A tryptophan sits on a helix of the head-tail connector protein from Bacillaceae, among leucines, tyrosines and polar side chains. That surface is the target for this nanobody.

Target sequence: MLELAKEYLRVDGNDEDLIIRSLIDTAKQYIKSATNVDYKEDNHAYKMVVLLLTTRWYENRNLVGKNDDLDYTISSMLLQIELDGDSREVN

Starting nanobody: QVQLQESGGGLVQAGGSLRLSCAVSGITFSILLVYWYRQAPGKQRELVAIINGDGTTYYADSAKGRFTISRDNTKNTVYLQMDNLKPEDTAVYYCNALVGFGFYWGQGTQVTVSS

A model of the two together, with the target as the first chain:
Amino acid sequence: MLELAKEYLRVDGNDEDLIIRSLIDTAKQYIKSATNVDYKEDNHAYKMVVLLLTTRWYENRNLVGKNDDLDYTISSMLLQIELDGDSREVN
Amino acid sequence: QVQLQESGGGLVQAGGSLRLSCAVSGITFSILLVYWYRQAPGKQRELVAIINGDGTTYYADSAKGRFTISRDNTKNTVYLQMDNLKPEDTAVYYCNALVGFGFYWGQGTQVTVSS
């Protein structure tokens, strides 16, 4: 996940690894809170939302006072993750 | 309006300790992520420590073993405990927080470590 995010962000080297890793983990927590679904590597919709949040936060982290609300695209993907996660639950 | 207020800086002798606080106010969303940065005169701002919403912590190499980041969600406050301070730790320390989808900065607090 880290190396994929760095490729998407076009970040070279290791200097930003702590920041990018913290954003990835925060994105997983955000999605878990919104959907009650845990991250799995084979859940491509989940992976895409993690990348979208990570890159949005990384690019905007130095912008003072700017705050973008969750847009419709991310909300639709979160709903798909939630519905798909319910069908995957066995217990 | 989201506001961050750092406190706890000051002058301390080498080998001493300080505890910095970053109080977050004006929030309607959870604090998702908090960074401590520092900037010495004439140098670039550098990451010191990170804490996320579930309490997971990350440390820069310069901070490992000497600094501890923690949070108190009942007070919306993040702490940086700095032990065994060295003159190289002299800097203005800033907190930076992700709240909702926005990042917010505090004004900074000066830490000065004398030899």

The tryptophan is target Trp57, and the binder's CDR3 loop lies against it, while CDR1 and CDR2 meet the helix carrying target Ser22. Numbering is sequential along each chain, and residues belong to the binder unless marked as the target's. Every structure here, like every gain, loss or tie, is a computational estimate rather than a measurement.

## Candidate 1: Asp54 and Gly102

Problem: What happens to binding with aspartate 54 to glutamate and glycine 102 to serine?

Solution: Predicted binding stays put, so the starting design remains the running best. In CDR2, the longer Glu54 still rests against target Gln29 but loses the hydrogen bond to it. In CDR3, Ser102 grazes the target's Gly65 to Asn67 loop, where glycine has no steady contact.

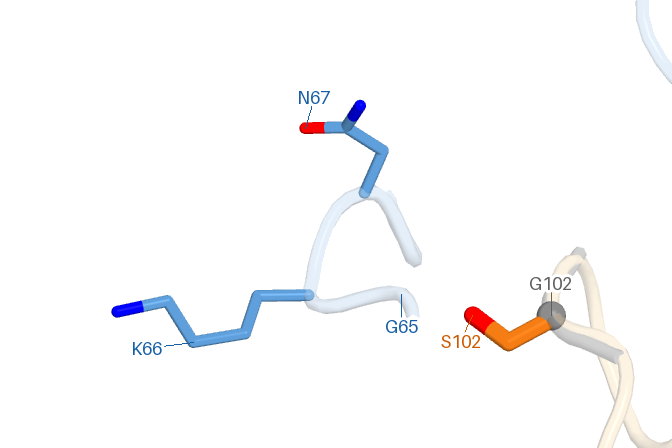
Glycine 102 to serine beside target Gly65, Lys66 and Asn67, with the old residue gray, the new orange and the target blue. The close-ups each come from a single predicted structure, whose polar contacts are dashed; the description keeps to bonds found in a majority of the models.

## Candidate 2: Leu32 and Tyr35

Problem: Do leucine 32 to threonine and tyrosine 35 to serine make the binder less effective?

Solution: Yes, it is predicted to be less effective. In the original CDR1, Tyr35 hydrogen-bonds to target Ser22 and Leu32 brushes target Thr26, Tyr30 and Trp57. Serine may be too short to make that bond, though the variant cannot be placed reliably.

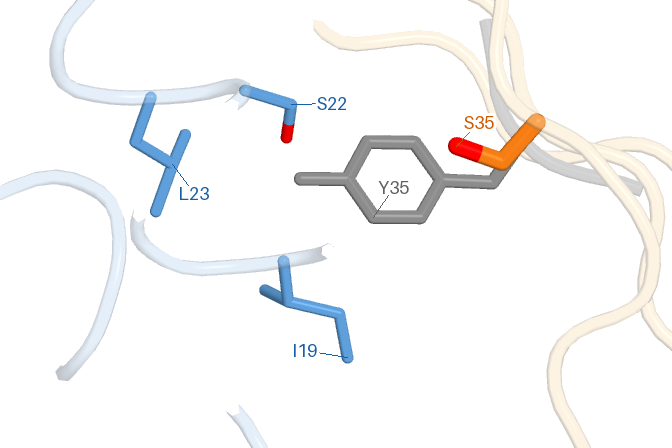
Tyrosine 35 to serine, overlaid on the earlier pose near target Ile19, Ser22 and Leu23.

## Candidate 3: Leu33 and Phe103

Problem: Do leucine 33 to arginine and phenylalanine 103 to histidine favor or disfavor binding?

Solution: They strongly disfavor predicted binding. Leu33 in CDR1 ordinarily lies against target Ser22 and Leu23, and Phe103 in CDR3 against target Trp57 and Arg61. No dependable arrangement emerges, perhaps because a long charged chain and a small polar ring fit these spots poorly.

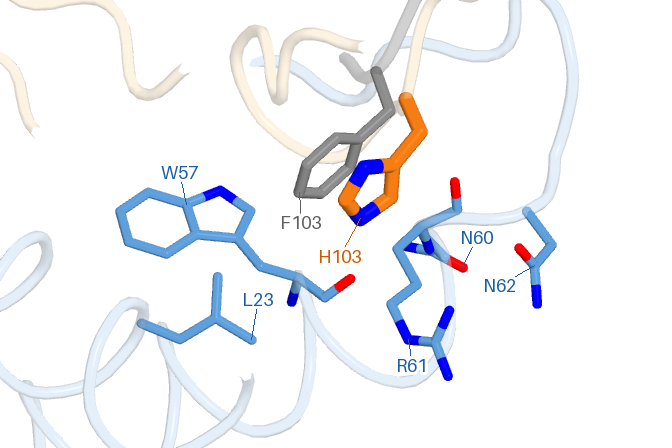
Phenylalanine 103 to histidine, overlaid on the earlier pose near target Trp57 and Arg61.

## Candidate 4: Ile50 and Phe101

Problem: Is isoleucine 50 to asparagine with phenylalanine 101 to tyrosine better, worse or a tie?

Solution: Worse, as modelled. In the running best, CDR2's Ile50 meets target Leu18 and Ser22, while CDR3's Phe101 meets target Tyr30 and Leu53. Both substitutions bring polar groups to largely oily contacts, a plausible cost, but the new geometry is uncertain.

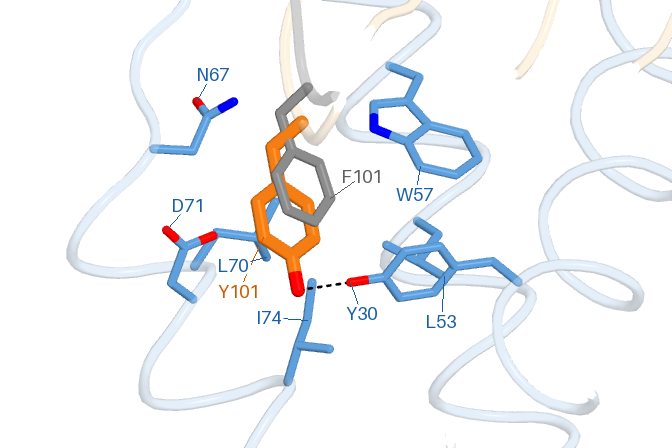
Phenylalanine 101 to tyrosine among target Tyr30, Leu53, Trp57 and Leu70.

## Candidate 5: Leu32 and Phe103

Problem: With leucine 32 to glycine and phenylalanine 103 to asparagine, is binding increased, decreased or unchanged?

Solution: Predicted binding is greatly decreased. Glycine removes Leu32's lightly touching side chain, and asparagine removes the ring that lies on target Trp57 and Arg61. Lost hydrophobic surface is a likely cause, although there is no trustworthy pose to inspect.

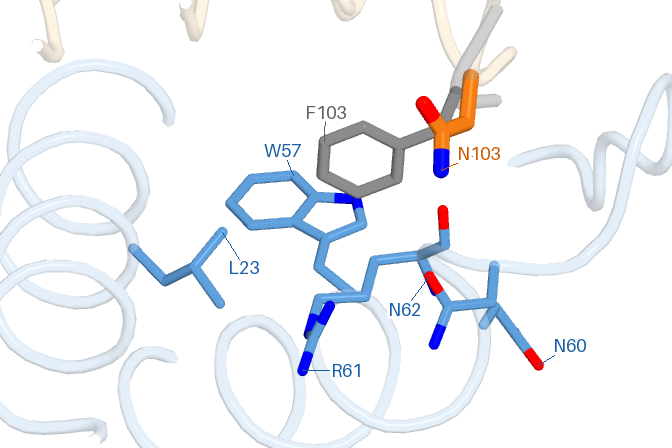
Phenylalanine 103 to asparagine, overlaid on the earlier pose near target Trp57 and Arg61.

## Candidate 6: Leu98 and Gly102

Problem: Suppose we introduce leucine 98 to methionine and glycine 102 to serine. What happens to binding?

Solution: Predicted binding increases, and both substitutions enter the running best. Met98 keeps leucine's contact with target Trp57, Ser102 adds a light touch on target Lys66 to Asp68, and Phe103 now reaches target Asn60. Flexible methionine may help CDR3 settle, but neither substitution is tested alone.

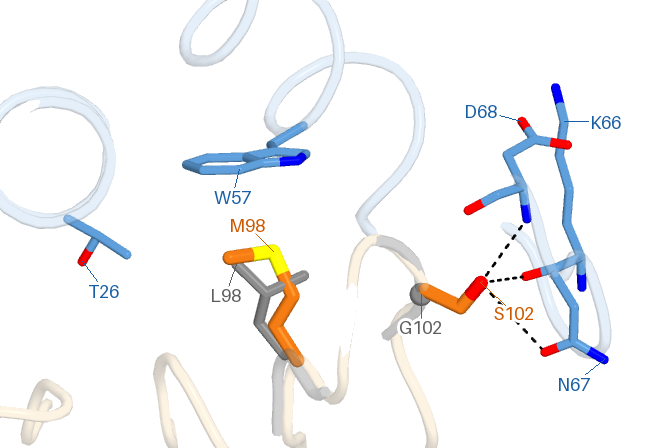
Leucine 98 to methionine and glycine 102 to serine near target Trp57, Lys66, Asn67 and Asp68.

## Candidate 7: Leu32 and Tyr58

Problem: Do leucine 32 to isoleucine and tyrosine 58 to phenylalanine weaken the binder?

Solution: Yes, predicted binding is much weaker. In CDR2, Phe58 sits against target Leu18 and Ser22 but lacks the hydroxyl that bonds to target Asp25. That bond may matter, though Ile32 also loses leucine's faint contacts and Phe103 leaves target Asn60.

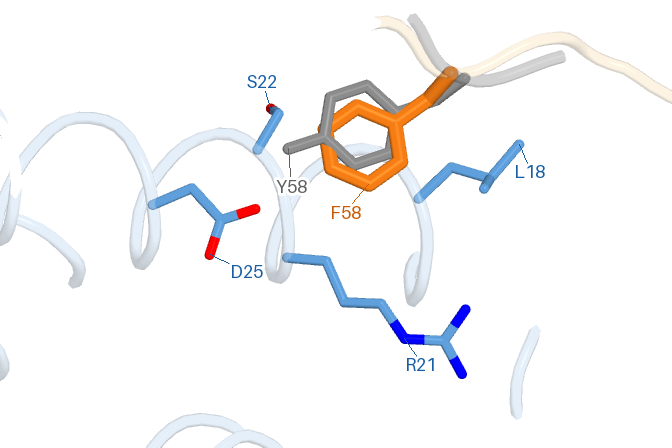
Tyrosine 58 to phenylalanine beside target Leu18, Ser22 and Asp25.

## Candidate 8: Tyr35 and Phe103

Problem: Do tyrosine 35 to phenylalanine and phenylalanine 103 to histidine help or hinder binding?

Solution: They hinder computed binding. Phe35 loses the hydrogen bond to target Ser22 and loosens against target Ile19. His103 keeps target Asn60 and Arg61 but trades packing against target Trp57 for a bond to its backbone. New contacts from Leu32, Leu33 and Ile50 apparently fail to compensate.

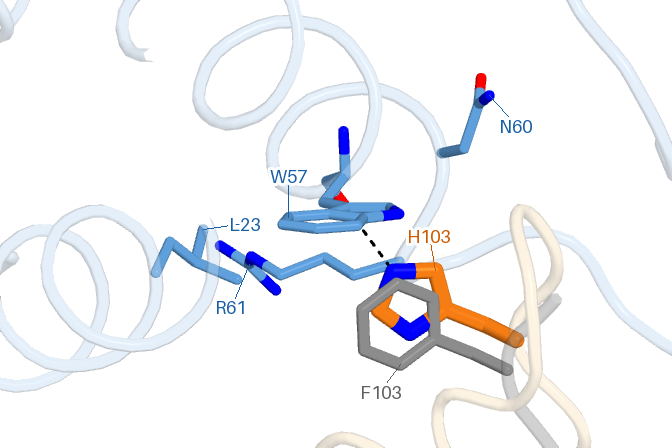
Phenylalanine 103 to histidine beside target Trp57, Asn60 and Arg61.

## Candidate 9: Met98 and Phe101

Problem: Better, worse or a tie for methionine 98 to tyrosine with phenylalanine 101 to leucine?

Solution: Far worse, by prediction. Met98 and Phe101 both lean on target Trp57 in the running best, and Phe101 also meets target Tyr30, Leu53 and Leu70. Adding one ring and removing another may spoil this fit, but the variant's placement is unresolved.

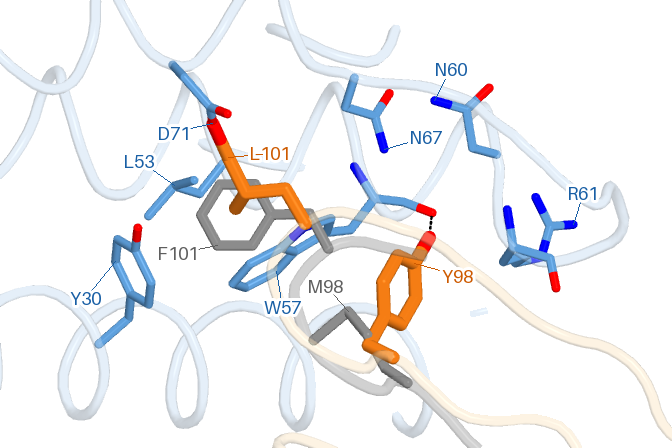
Methionine 98 to tyrosine and phenylalanine 101 to leucine near target Tyr30, Leu53 and Trp57.

## Candidate 10: Phe103 and Tyr104

Problem: Do phenylalanine 103 to tryptophan and tyrosine 104 to glutamate leave binding increased, decreased or unchanged?

Solution: Predicted binding is about unchanged, and neither is kept. Trp103 holds target Trp57 and Arg61, exchanges target Asn60 for Leu23, and bonds to the target Trp57 backbone. Glu104 skims target Val64 and Gly65, where tyrosine has no steady partner. Position 103 seems to tolerate a larger ring.

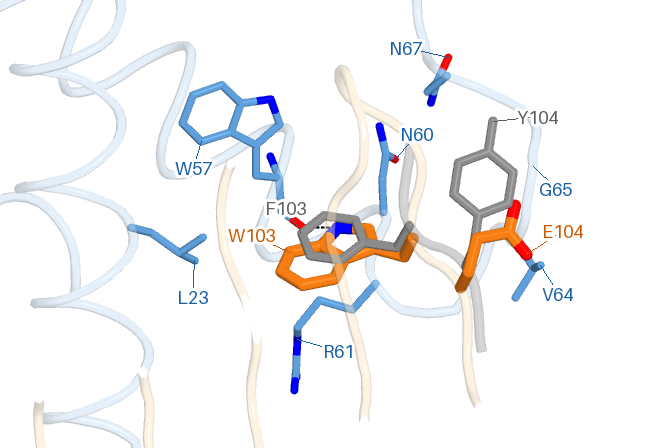
Phenylalanine 103 to tryptophan and tyrosine 104 to glutamate near target Trp57, Arg61, Val64 and Gly65.

## Candidate 11: Tyr58 and Phe103

Problem: How does binding respond to tyrosine 58 to phenylalanine and phenylalanine 103 to isoleucine?

Solution: Predicted binding decreases sharply. The pair removes both the hydroxyl that bonds to target Asp25 and the ring against target Trp57, Asn60 and Arg61. No convincing pose remains, and either loss could be responsible.

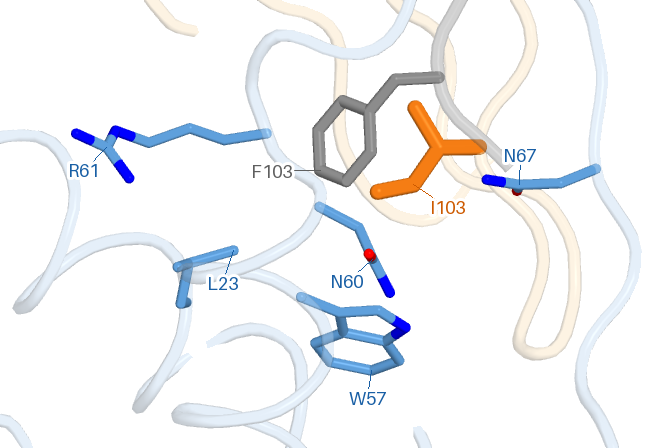
Phenylalanine 103 to isoleucine near target Trp57, Asn60, Arg61 and Asn67.

## Candidate 12: Phe103

Problem: Does phenylalanine 103 to isoleucine alone render the binder less effective?

Solution: Yes, far less effective in the prediction, so this substitution is damaging by itself. The new contacts cannot be trusted, but branched isoleucine probably cannot cover target Trp57, Asn60 and Arg61 as a flat ring does. Being hydrophobic appears insufficient here.

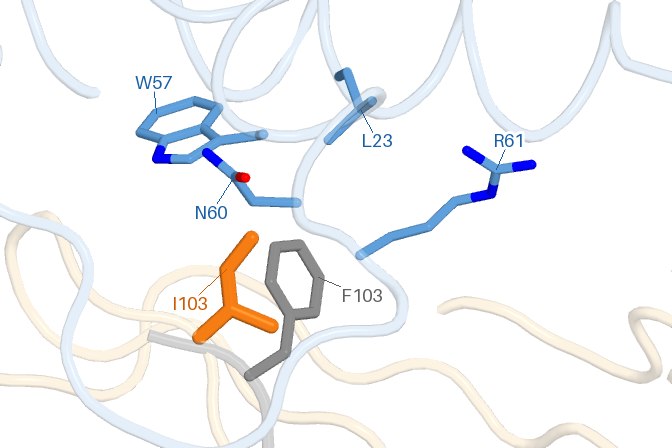
Phenylalanine 103 to isoleucine beside target Leu23, Trp57, Asn60 and Arg61.

## Candidate 13: Gly53 and Tyr58

Problem: Do glycine 53 to tryptophan and tyrosine 58 to alanine favor or disfavor binding?

Solution: They disfavor modelled binding. In CDR2, Trp53 only grazes target Gln29, as glycine does. Ala58 gives up target Ser22 and Asp25 for a faint touch on target Leu18, while Leu33, Tyr35 and Phe103 also lose contacts. The added bulk seems to offer little in return.

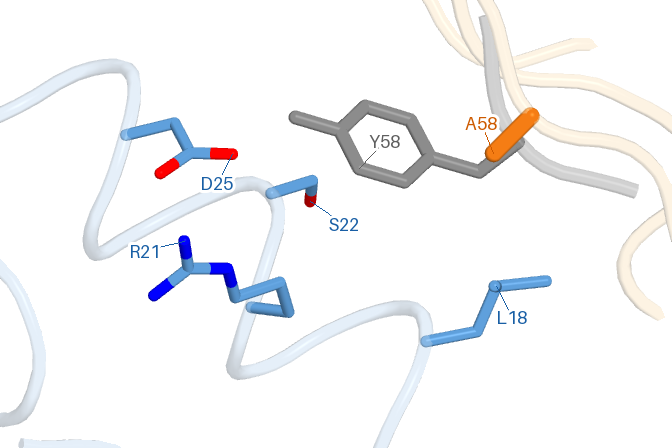
Tyrosine 58 to alanine beside target Leu18, Ser22 and Asp25.

## Candidate 14: Leu33 and Phe103

Problem: Which tag fits leucine 33 to asparagine with phenylalanine 103 to tyrosine: better, worse or tie?

Solution: Better, as predicted by the computation, and both join the running best. Asn33 trades leucine's contact with target Leu23 for hydrogen bonds to target Ser22 and Thr26, whose hydroxyls suit an amide. Tyr103 keeps the ring contacts and adds a bond to the target Trp57 backbone. Leu32 and Ile50 gain packing, although Tyr35 loses its bond to target Ser22. The credit cannot be divided between the substitutions.

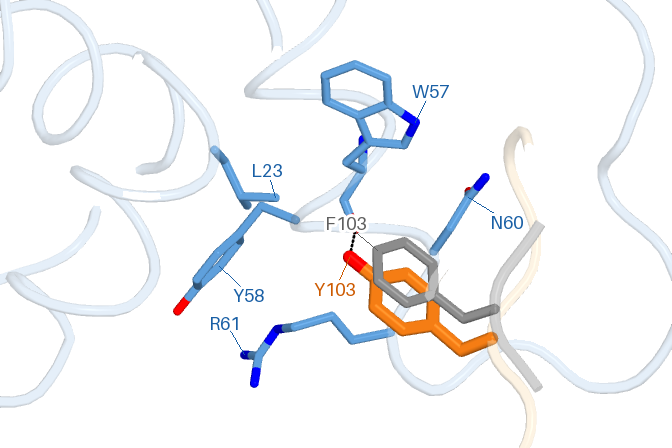
Phenylalanine 103 to tyrosine beside target Trp57, Asn60 and Arg61.

## Candidate 15: Phe29

Problem: Is binding increased, decreased or unchanged by phenylalanine 29 to glutamate?

Solution: Predicted binding is increased, and Glu29 enters the running best. Phe29 in CDR1 merely brushes target Asp68, and glutamate makes no lasting contact. The contacts do not explain this gain.

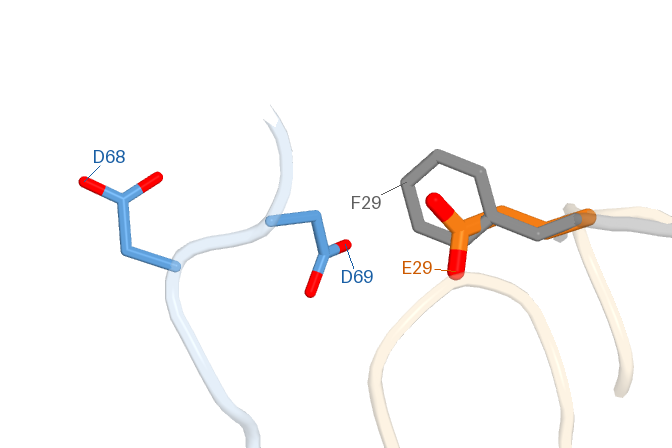
Phenylalanine 29 to glutamate with target Asp68 and Asp69.

## Candidate 16: Asn33 and Phe101

Problem: What happens to binding after asparagine 33 to tyrosine and phenylalanine 101 to methionine?

Solution: Computed binding falls steeply. Tyrosine may be too large to replace Asn33's bonds to target Ser22 and Thr26. Methionine removes a ring now nestled among target Tyr30, Leu53, Arg56, Trp57, Asp69 and Leu70. Without a reliable pose, both explanations remain tentative.

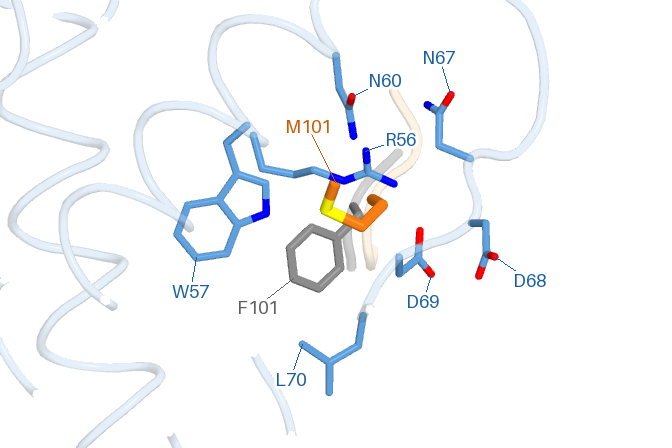
Phenylalanine 101 to methionine, overlaid on the earlier pose near target Arg56, Trp57, Asp69 and Leu70.

## Candidate 17: Gly53 and Phe101

Problem: Do glycine 53 to leucine and phenylalanine 101 to leucine make the binder less effective?

Solution: Yes, weaker binding is expected. Leu53 meets target Gln29 more closely, but Leu32 leaves target Thr26. Leu101 retains the backbone bond to target Asn60 and contact with target Trp57 and Asp69, yet loses target Tyr30, Leu53, Arg56 and Leu70. Leucine probably underfills this pocket.

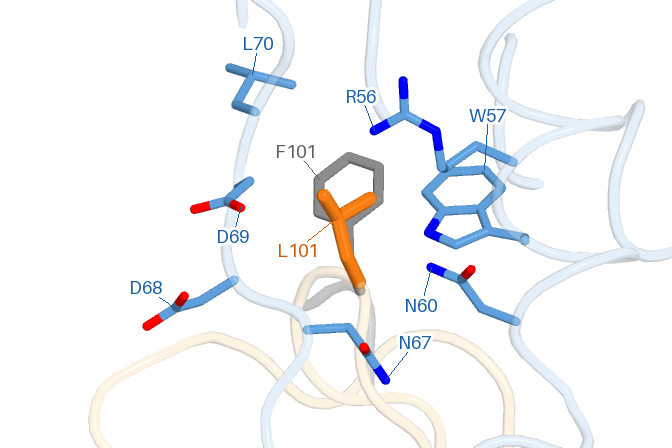
Phenylalanine 101 to leucine near target Arg56, Trp57, Asn60 and Asp69.

## What this target wants

The overall best carries Glu29, Asn33, Met98, Ser102 and Tyr103. It is predicted to bind far better than the start, with moderate confidence in its interface.

Final nanobody: QVQLQESGGGLVQAGGSLRLSCAVSGITESILNVYWYRQAPGKQRELVAIINGDGTTYYADSAKGRFTISRDNTKNTVYLQMDNLKPEDTAVYYCNAMVGFSYYWGQGTQVTVSS

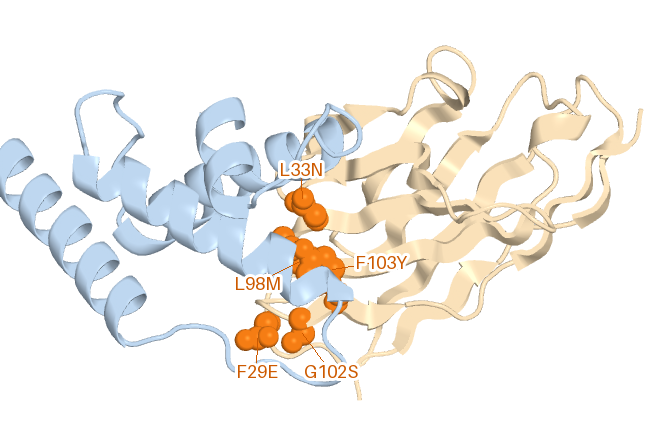
The final complex, with the target pale blue, the binder pale orange and the substituted side chains as orange spheres.

The predictions favor a CDR3 that surrounds target Trp57, with methionine at 98, phenylalanine filling the pocket at 101, and a sizeable aromatic ring at 103. Tyrosine there also bonds to the target backbone, as Ser102 does at target Asn67.

Along the other helix, they favor a small amide at 33 for target Ser22 and Thr26, Tyr58's hydroxyl for target Asp25, and hydrophobic support from Leu32, Leu47 and Ile50. Away from the steady contacts, glutamate is preferred to phenylalanine at 29.

The clearest thing to avoid is isoleucine at 103. Less directly, since these substitutions come in pairs, the predictions argue against histidine or asparagine at 103, bulky residues at 33, and replacing Phe101, Tyr58 or Tyr35.